The starting design is a 74-residue minibinder modelled against septicolysin, a bacterial protein. All structures and binding outcomes here are computer predictions, not measurements.

Target sequence: MKLAEALLLRSEYQTQLESLEERISSNLKIQEGDTPTEDPKELLQRAEALSGELCTLVQRINRTNHALTLEGGETLSDALARRDMLRTRRQMLSRLIQTANQRDYRLTHSEVRMVLTLDLGALQREMDRLSKEFRELDTRIQGLNWTCDLLD

Starting design: GLEDMSADELLKLLQEAARKANRRTRKEVLKLGEEIKKDIKKNGGESPDNKVTLKNVDLVMQDVADDLKLDIFQ

A model of the two together, with the target as the first chain:
């Protein structure tokens, strides 16, 4: 299967495991005299089996990420980490810009004048620069995800 | 109801929902964001204050959308 298909399957397994936990929880304690809607022992066995399959899938994905390289020689694993850090940096600037734009303090305190200590325009420009870099890197990663096979 | 909330109060509601969001709830936060945008535009139009608030709503929604994407593709 393609690496992107494996990533989608990993997400589906995670969703199924969350569903099994909810279904076990809903049947774990019942009113005396009631019958469980689903057998929690069977649900738990399915969750254990699914967890094993998910572990194997994650290990194959990790091996594939370490084996593949982008143009320029960076491993896919390193590119994924760099993409995540670009997202993290951008989201920090996004939250700072939101704080700078909000007026909540005026509703609760009217006698204190608040001033910005950083250049808001500079924060916006750096956020836009990070957004562009993220999109360019993400395009290259998605290209590998859809063209490369998951390794054993 | 939500119609009794100011644009700034609606933004705070969205920010708190985004902060608490997880893998299962991010889609619902994006739906809430779209409804908040519609309500702000309906009740205040494109005034300068509403334009700033709508920009902040868009920033929050983009952050949540990025998290939703990378829940799958990280």
């Amino acid at each position: 299967m393609k690496l992107a298909e494996a990533l989608l399957l990993r997400s589906e397994y995670q969703t199924q495991l969350e569903s099994l936990e909810e279904r076990i929880s809903s049947n774990l304690k019942i009113q005396e005299g009631d019958t469980p809607t689903e057998d929690p022992k069977e649900l738990l066995q399915r969750a254990e089996a699914l967890s094993g399959e998910l572990c194997t899938l994650v290990q194959r994905i990790n091996r594939t990420n370490h084996a593949l390289t982008l143009e320029g020689g960076e491993t896919l694993s390193d590119a994924l980490a760099r993409r995540d850090m670009l997202r993290t940096r951008r989201q920090m600037l996004s939250r700072l810009i939101q704080t700078a734009n909000q007026r909540d303090y005026r509703l609760t305190h009217s006698e204190v004048r608040m001033v910005l200590t950083l250049d808001l325009g500079a924060l916006q420009r750096e956020m836009d620069r990070l957004s562009k870099e993220f999109r360019e890197l993400d395009t290259r990663i998605q290209g590998l995800n859809w063209t490369c096979d998951l390794l054993d | 109801g939500l119609e009794d909330m100011s644009a700034d109060e609606l933004l705070k509601l969205l920010q708190e929902a985004a902060r608490k969001a997880n893998r299962r709830t991010r889609k619902e936060v994006l739906k809430l964001g779209e409804e908040i945008k519609k309500d702000i535009k309906k009740n205040g139009g494109e005034s300068p204050d509403n334009k700033v608030t709508l920009k902040n709503v868009d920033l929050v929604m983009q952050d949540v959308a990025d998290d939703l994407k990378l829940d799958i593709f990280q």

The binder lays helix 3 along a largely helical face of the target. Binder residues V52, N56 and L59 meet the stretch from target I97 to N101, while binder D63, D66 and D67 pair with target R90 and R87. The end of that helix reaches target L8, R10, R83, F134 and D138. Binder helix 1 lies by target Q98, Q102 and R103, and a binder loop brings R23 and R24 to target E18 and E22. Each variant is made from the best design so far and compared with it, beginning with this one.

Q: Which direction does predicted affinity for the target move with L11E?

A: Downward. In binder helix 1, L11 rests against target Q102. Glutamate replaces that nonpolar surface with a charge that is costly to shield from water, which may explain the decline. The variant has no reliable pose, so its own contacts are unknown.

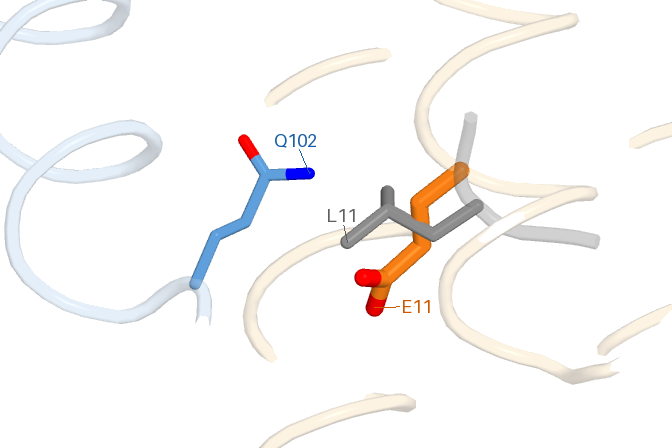
L11E near target Q102, with the variant overlaid on the earlier pose, the old side chain gray, the new one orange and target residues blue. These views use one predicted model apiece and draw its polar contacts as dashes; the text counts only contacts that most of the models share.

Q: Is the R24Q variant likely to gain or lose affinity for the target?

A: Likely to lose it. Binder loop residue R24 lies against target E18 and forms a salt bridge with E22. Glutamine is shorter and neutral, so it probably complements this acidic patch less well, although the model cannot place the variant with confidence.

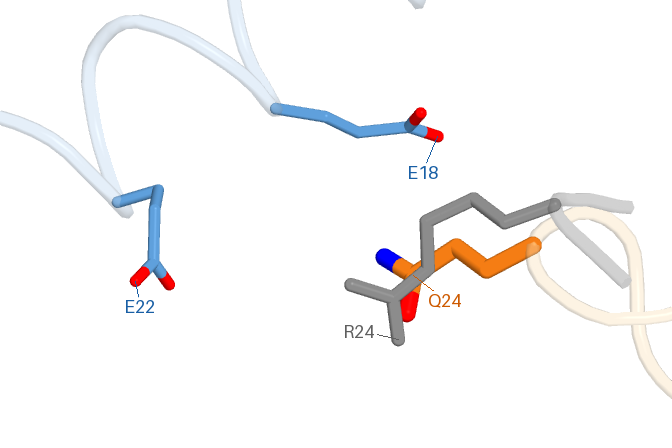
R24Q with target E18 and E22.

Q: Does the Q62N change make this a weaker binder in the predictions?

A: Yes, it is predicted to be weaker. Q62, in binder helix 3, only grazes target R90, and the variant's placement is uncertain, so contacts explain little. Asparagine is less favorable in helices than glutamine, and one possibility is that it unsettles the main binding helix.

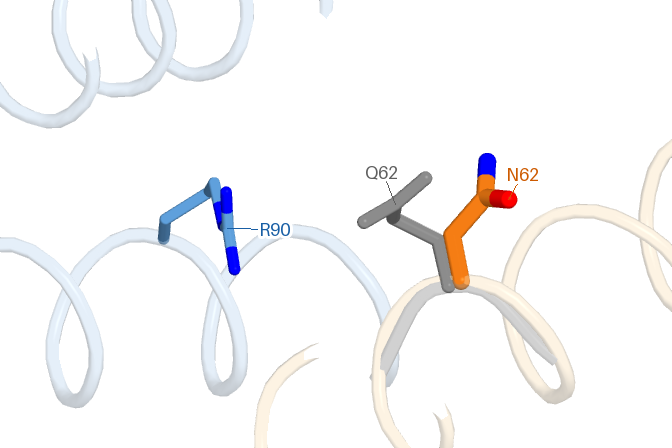
Q62N beside target R90.

Q: Should I expect K12Y to leave binding intact, or change it?

A: Expect a change, much for the worse. K12 in binder helix 1 makes only glancing contact with target Q102. Tyrosine removes a positive charge and adds a rigid ring, but no dependable pose emerges, and so slight an original contact does not account for so large a drop.

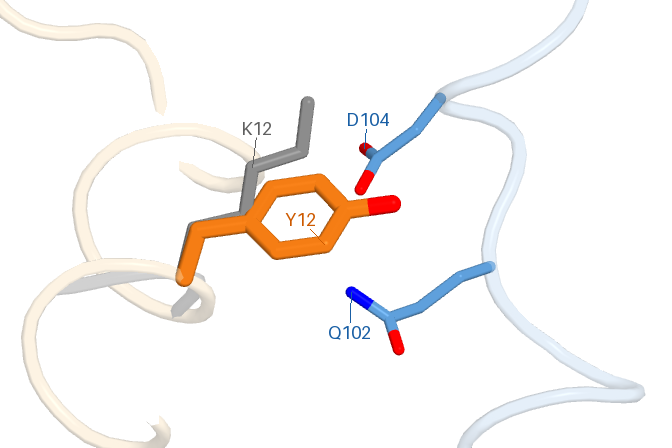
K12Y near target Q102 and D104, with the variant overlaid on the earlier pose.

Q: Does the R23H variant show enhanced predicted affinity over the best design so far?

A: No, its predicted affinity is diminished. From the binder loop, R23 hydrogen bonds to target S11 and T15, leans on Q14 and forms a salt bridge with E18. Histidine is shorter and mostly uncharged at neutral pH, so it is unlikely to span the same partners. The model does not settle on a pose for it.

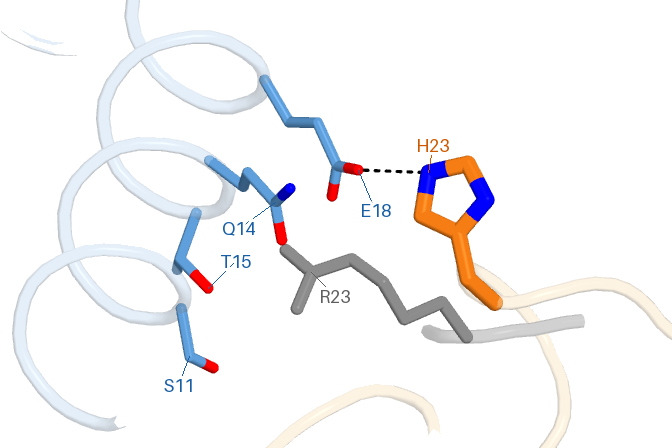
R23H with target S11, Q14, T15 and E18.

Q: Which way does L70F move the computed affinity?

A: Downward. Late in binder helix 3, L70 nestles against target R87 and F134. Phenylalanine is also hydrophobic, but its broad, flat ring may not fit the space that leucine fills. Without a trustworthy pose, crowding remains an inference.

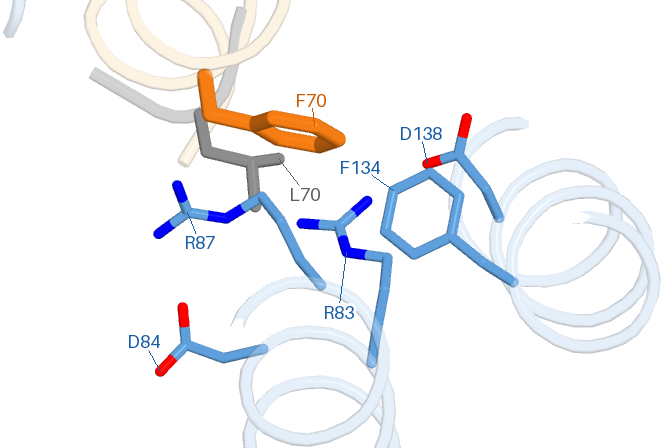
L70F among target R83, D84, R87, F134 and D138.

Q: Assess whether the K69Y variant is likely to gain or lose affinity.

A: Likely to gain, and by a large margin. K69 in binder helix 3 forms a salt bridge with target D138. Tyrosine gives that up, but lies against D138 and hydrogen bonds to both D138 and Q142. A firm ring carrying a polar tip seems to suit this site better than a flexible cation.

Contacts shift elsewhere too. Binder L11 leaves target Q102, and binder Q15 loses its hydrogen bonds to Q98 and Q102. Binder R24 and E28 come up against target R95, which puts R24 near a like charge. K69Y is carried forward into the best design so far.

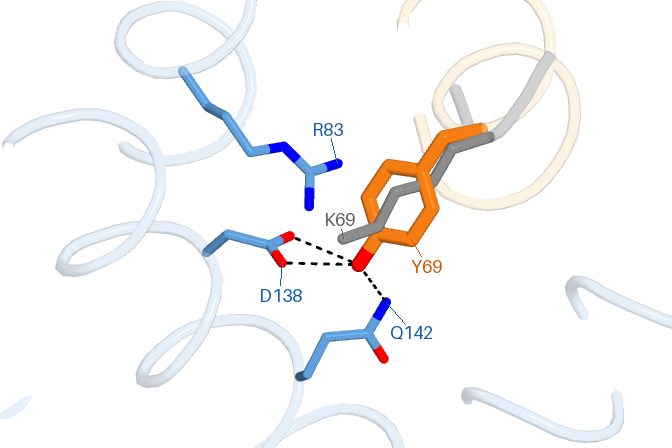
K69Y with target R83, D138 and Q142.

Q: Might the D63L change weaken predicted binding?

A: Yes, the prediction is far weaker. In the middle of binder helix 3, D63 forms a salt bridge with target R90, hydrogen bonds to S94, and meets Q91 through packing and a backbone hydrogen bond. Leucine is of similar size, but its side chain offers neither charge nor hydrogen bonding, probably leaving this polar patch unsatisfied. The variant cannot be placed reliably.

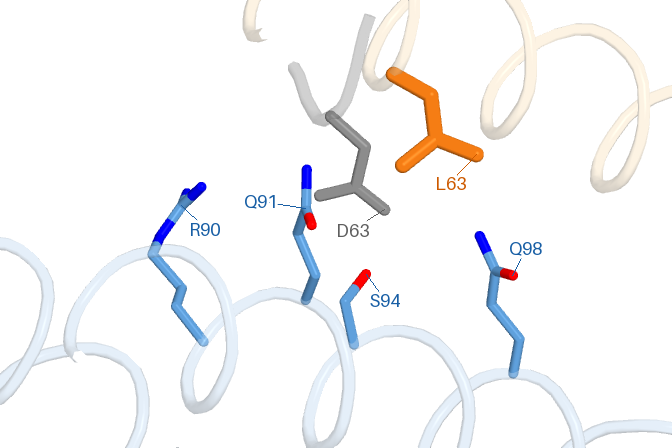
D63L with target R90, Q91, S94 and Q98.

Q: Should I expect V52L to preserve binding or alter it?

A: Expect it to alter binding for the better. Early in binder helix 3, V52 sits against target N101, and leucine keeps that partner. Its longer reach and greater preference for helices may help it seat there.

Binder helix 1 also gains contacts: D8 pairs with target R103, L11 returns to Q102, and Q15 again hydrogen bonds to Q98. Binder R24 and E28 leave target R95, ending the close approach of like charges. The benefit may therefore come partly from how the whole binder sits. V52L joins K69Y in the best design so far.

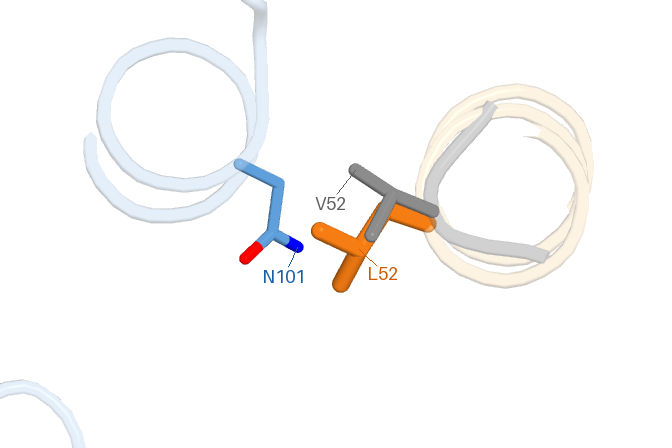
V52L beside target N101.

Q: Is the N56H variant predicted to have enhanced affinity over the best design so far?

A: No, predicted affinity is greatly diminished. N56 in binder helix 3 lies against target Q98 and hydrogen bonds to its backbone and to N101. Histidine can form hydrogen bonds too, but its larger ring holds the donor and acceptor in different places. That mismatch is a plausible cause, though there is no secure pose to confirm it.

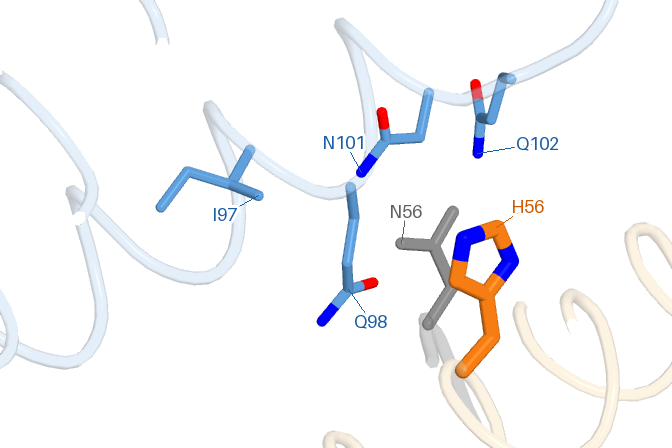
N56H with target I97, Q98, N101 and Q102.

Q: In which direction does predicted affinity move with I72L?

A: Steeply downward in the model. At the end of binder helix 3, I72 presses against target L8 and S11 and makes a backbone hydrogen bond to R10. Leucine only brushes L7, R10 and S11, and binder L11 also loses contact with target Q102. The two side chains have the same atoms, so the fit appears to depend on isoleucine's branch next to the backbone.

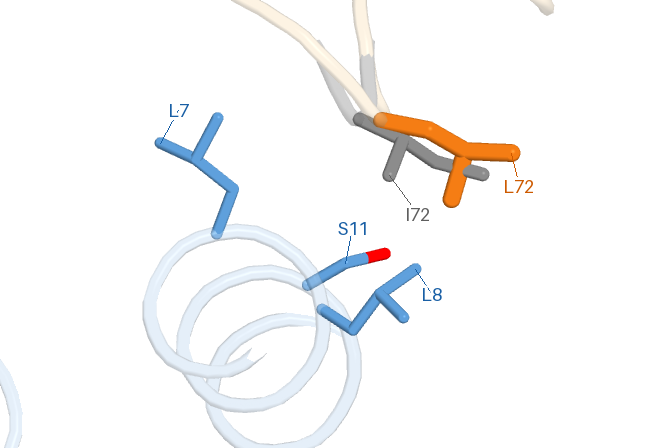
I72L with target L7, L8 and S11.

Q: Would the N56T variant be likely to gain or lose affinity?

A: Likely to lose a great deal. Threonine is small and polar, but it probably cannot reach both the target's Q98 backbone and N101 as binder N56 does. Its pose is again uncertain. With both a larger and a shorter polar residue faring poorly, the geometry of asparagine's amide seems to matter.

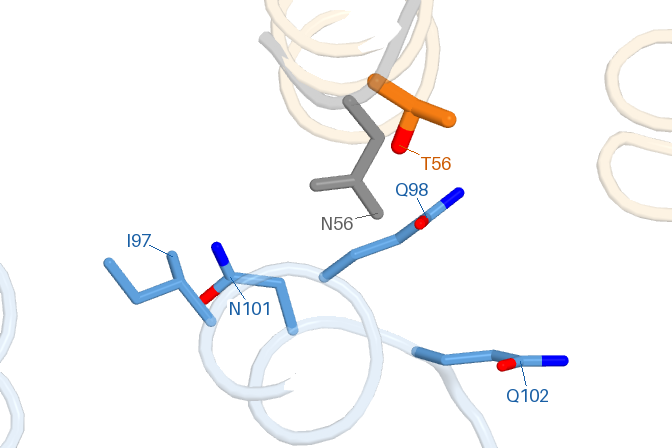
N56T with target I97, Q98, N101 and Q102.

Q: Can you tell me whether L59F makes for a weaker binder in the model?

A: Yes, predicted binding is much weaker. L59 in binder helix 3 packs against target I97, Q98 and M127, and phenylalanine touches the same residues. Elsewhere, binder Q15 loses its hydrogen bond to target Q102, and binder R23 shifts its hydrogen bond with Q14 to that residue's backbone. These small differences do not readily explain the drop, though the larger ring may nudge the binder out of its best seating.

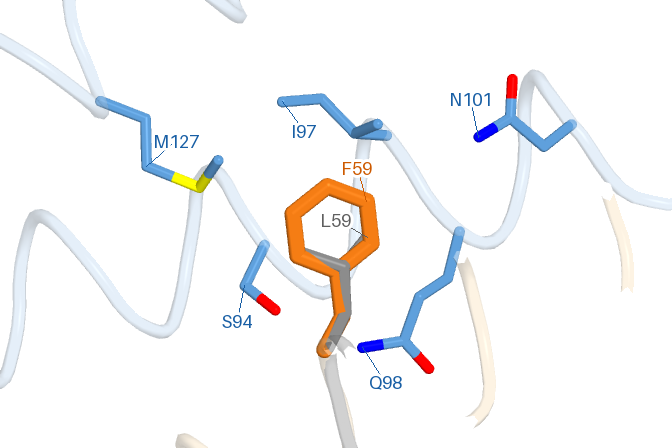
L59F with target S94, I97, Q98, N101 and M127.

Q: Should I expect binding to stay intact with Y69F, or to change?

A: Expect a large change for the worse. The binder's ring still lies against target D138, but without the hydroxyl its hydrogen bonds to D138 and Q142 are gone. Binder F73 also trades contact with target Q142 for L7. Because only the hydroxyl is removed, this is good evidence that the predicted advantage of tyrosine needs more than its ring.

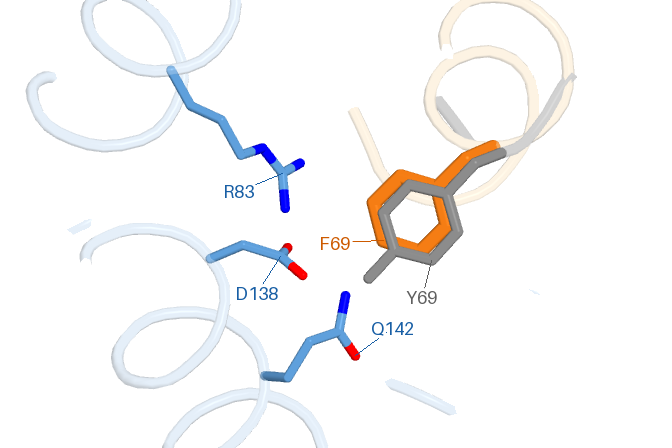
Y69F with target R83, D138 and Q142.

Q: Does L59P enhance computed affinity over the best design so far?

A: No, computed affinity is sharply diminished. Where binder L59 packs against target I97, Q98 and M127, proline only skims S94 and Q98. Proline also lacks the backbone NH that a helix needs, so it may distort helix 3. In binder helix 1, D8 loses target R103, L11 loses Q102 and Q15 loses Q98. Binder R19 comes near the like-charged target R95, and binder F73 picks up target L7.

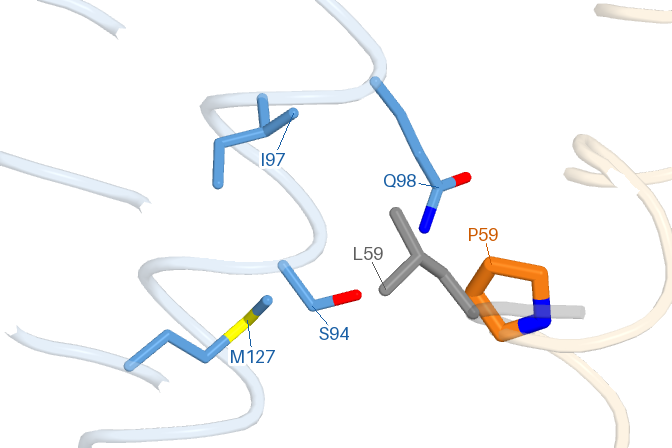
L59P with target S94, I97, Q98 and M127.

Q: Where does Y69R take the predicted affinity?

A: Far downward. Arginine at binder position 69 forms a salt bridge with target D138, as the original lysine does, but gives up tyrosine's packing and its hydrogen bond to Q142. It also sits close to target R83, where repulsion may offset the attraction. Binder F73 gains contact with target L7. Taken together, the lysine, arginine and phenylalanine results suggest that neither a positive charge nor a bare ring can stand in for tyrosine.

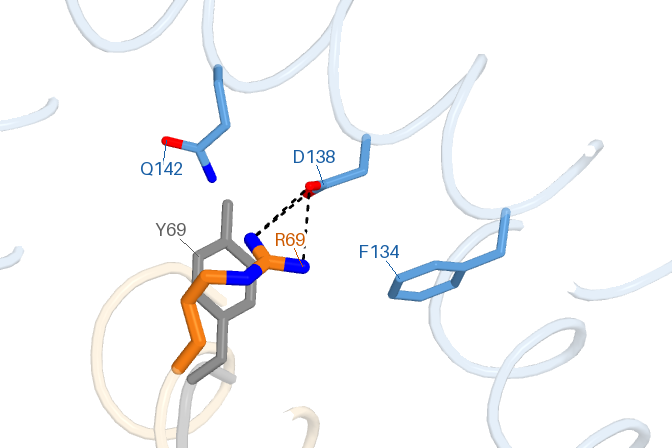
Y69R with target F134, D138 and Q142.

Q: Assess whether L59R is likely to bring a gain or a loss of affinity.

A: A large loss is likely. Binder L59 covers a partly hydrophobic patch formed by target I97, Q98 and M127, where a long, charged side chain would be hard to accommodate. The model finds no convincing pose. Along with phenylalanine and proline, arginine points to a site that prefers a medium-sized aliphatic residue suited to a helix.

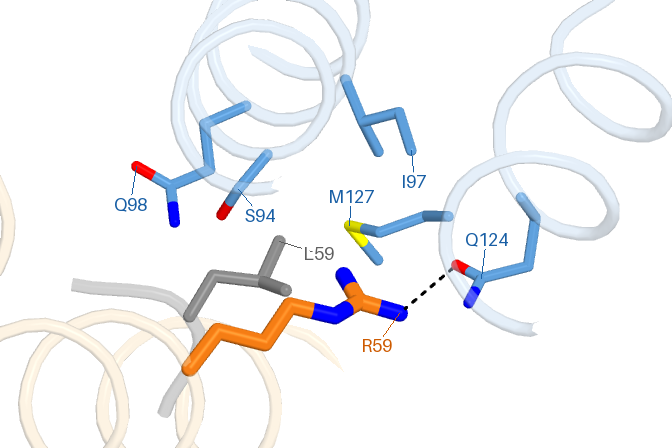
L59R with target S94, I97, Q98, Q124 and M127.

Q: I was wondering whether I72M is predicted to make this a weaker binder.

A: Yes, far weaker by prediction. Methionine keeps binder I72's contact with target L8, but loses the packing against S11 and the backbone hydrogen bond to R10. Like leucine, it is hydrophobic but lacks a branch next to the backbone, which suggests that isoleucine's shape helps position the binder's tail.

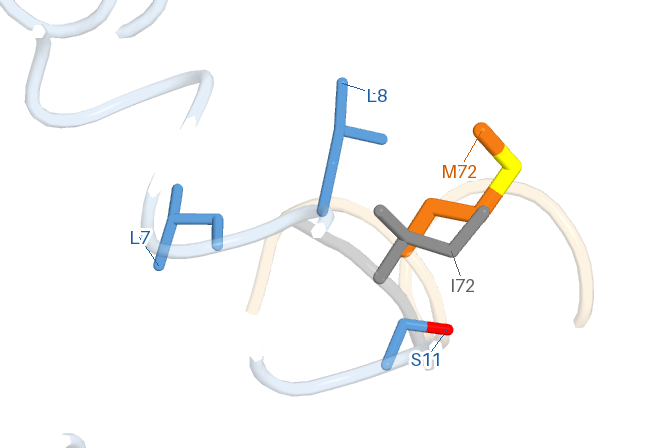
I72M with target L7, L8 and S11.

The best design overall is V52L+K69Y. It has a confidently modelled interface and is predicted to bind far better than the starting design.

Final design: GLEDMSADELLKLLQEAARKANRRTRKEVLKLGEEIKKDIKKNGGESPDNKLTLKNVDLVMQDVADDLYLDIFQ

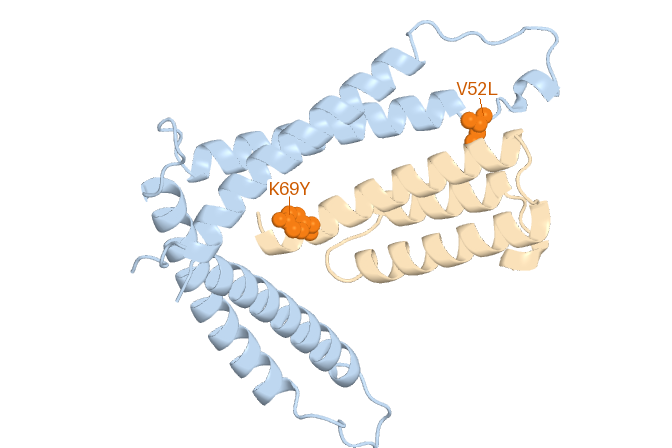
The whole final complex, with the target pale blue, the binder pale orange and the changed side chains, L52 and Y69, as orange spheres.

For this target, the predictions favor an interface carried by binder helix 3, with nonpolar side chains of particular shapes set among well-placed polar ones. The nonpolar positions call for L52 against target N101, L59 against I97 and M127, L70 against R87 and F134, and I72 against L8 and S11. The polar positions call for the amide of N56 at target Q98 and N101, the carboxylate of D63 at R90 and S94, and both the ring and hydroxyl of Y69 at D138 and Q142. Binder D49, D66 and D67 also pair with target arginines, although no variant tests them.

Beyond that helix, the predictions favor keeping binder R23 and R24 opposite target E18 and E22, and L11 against target Q102. They also favor retaining binder K12 and Q62, despite their light contacts. They argue against aromatic rings at binder positions 59 and 70, proline or arginine at 59, a positive charge at 69 near target R83, and removing the charge at 23, 24 or 63. Even swaps that look conservative, such as I72L and Y69F, carry a large predicted cost.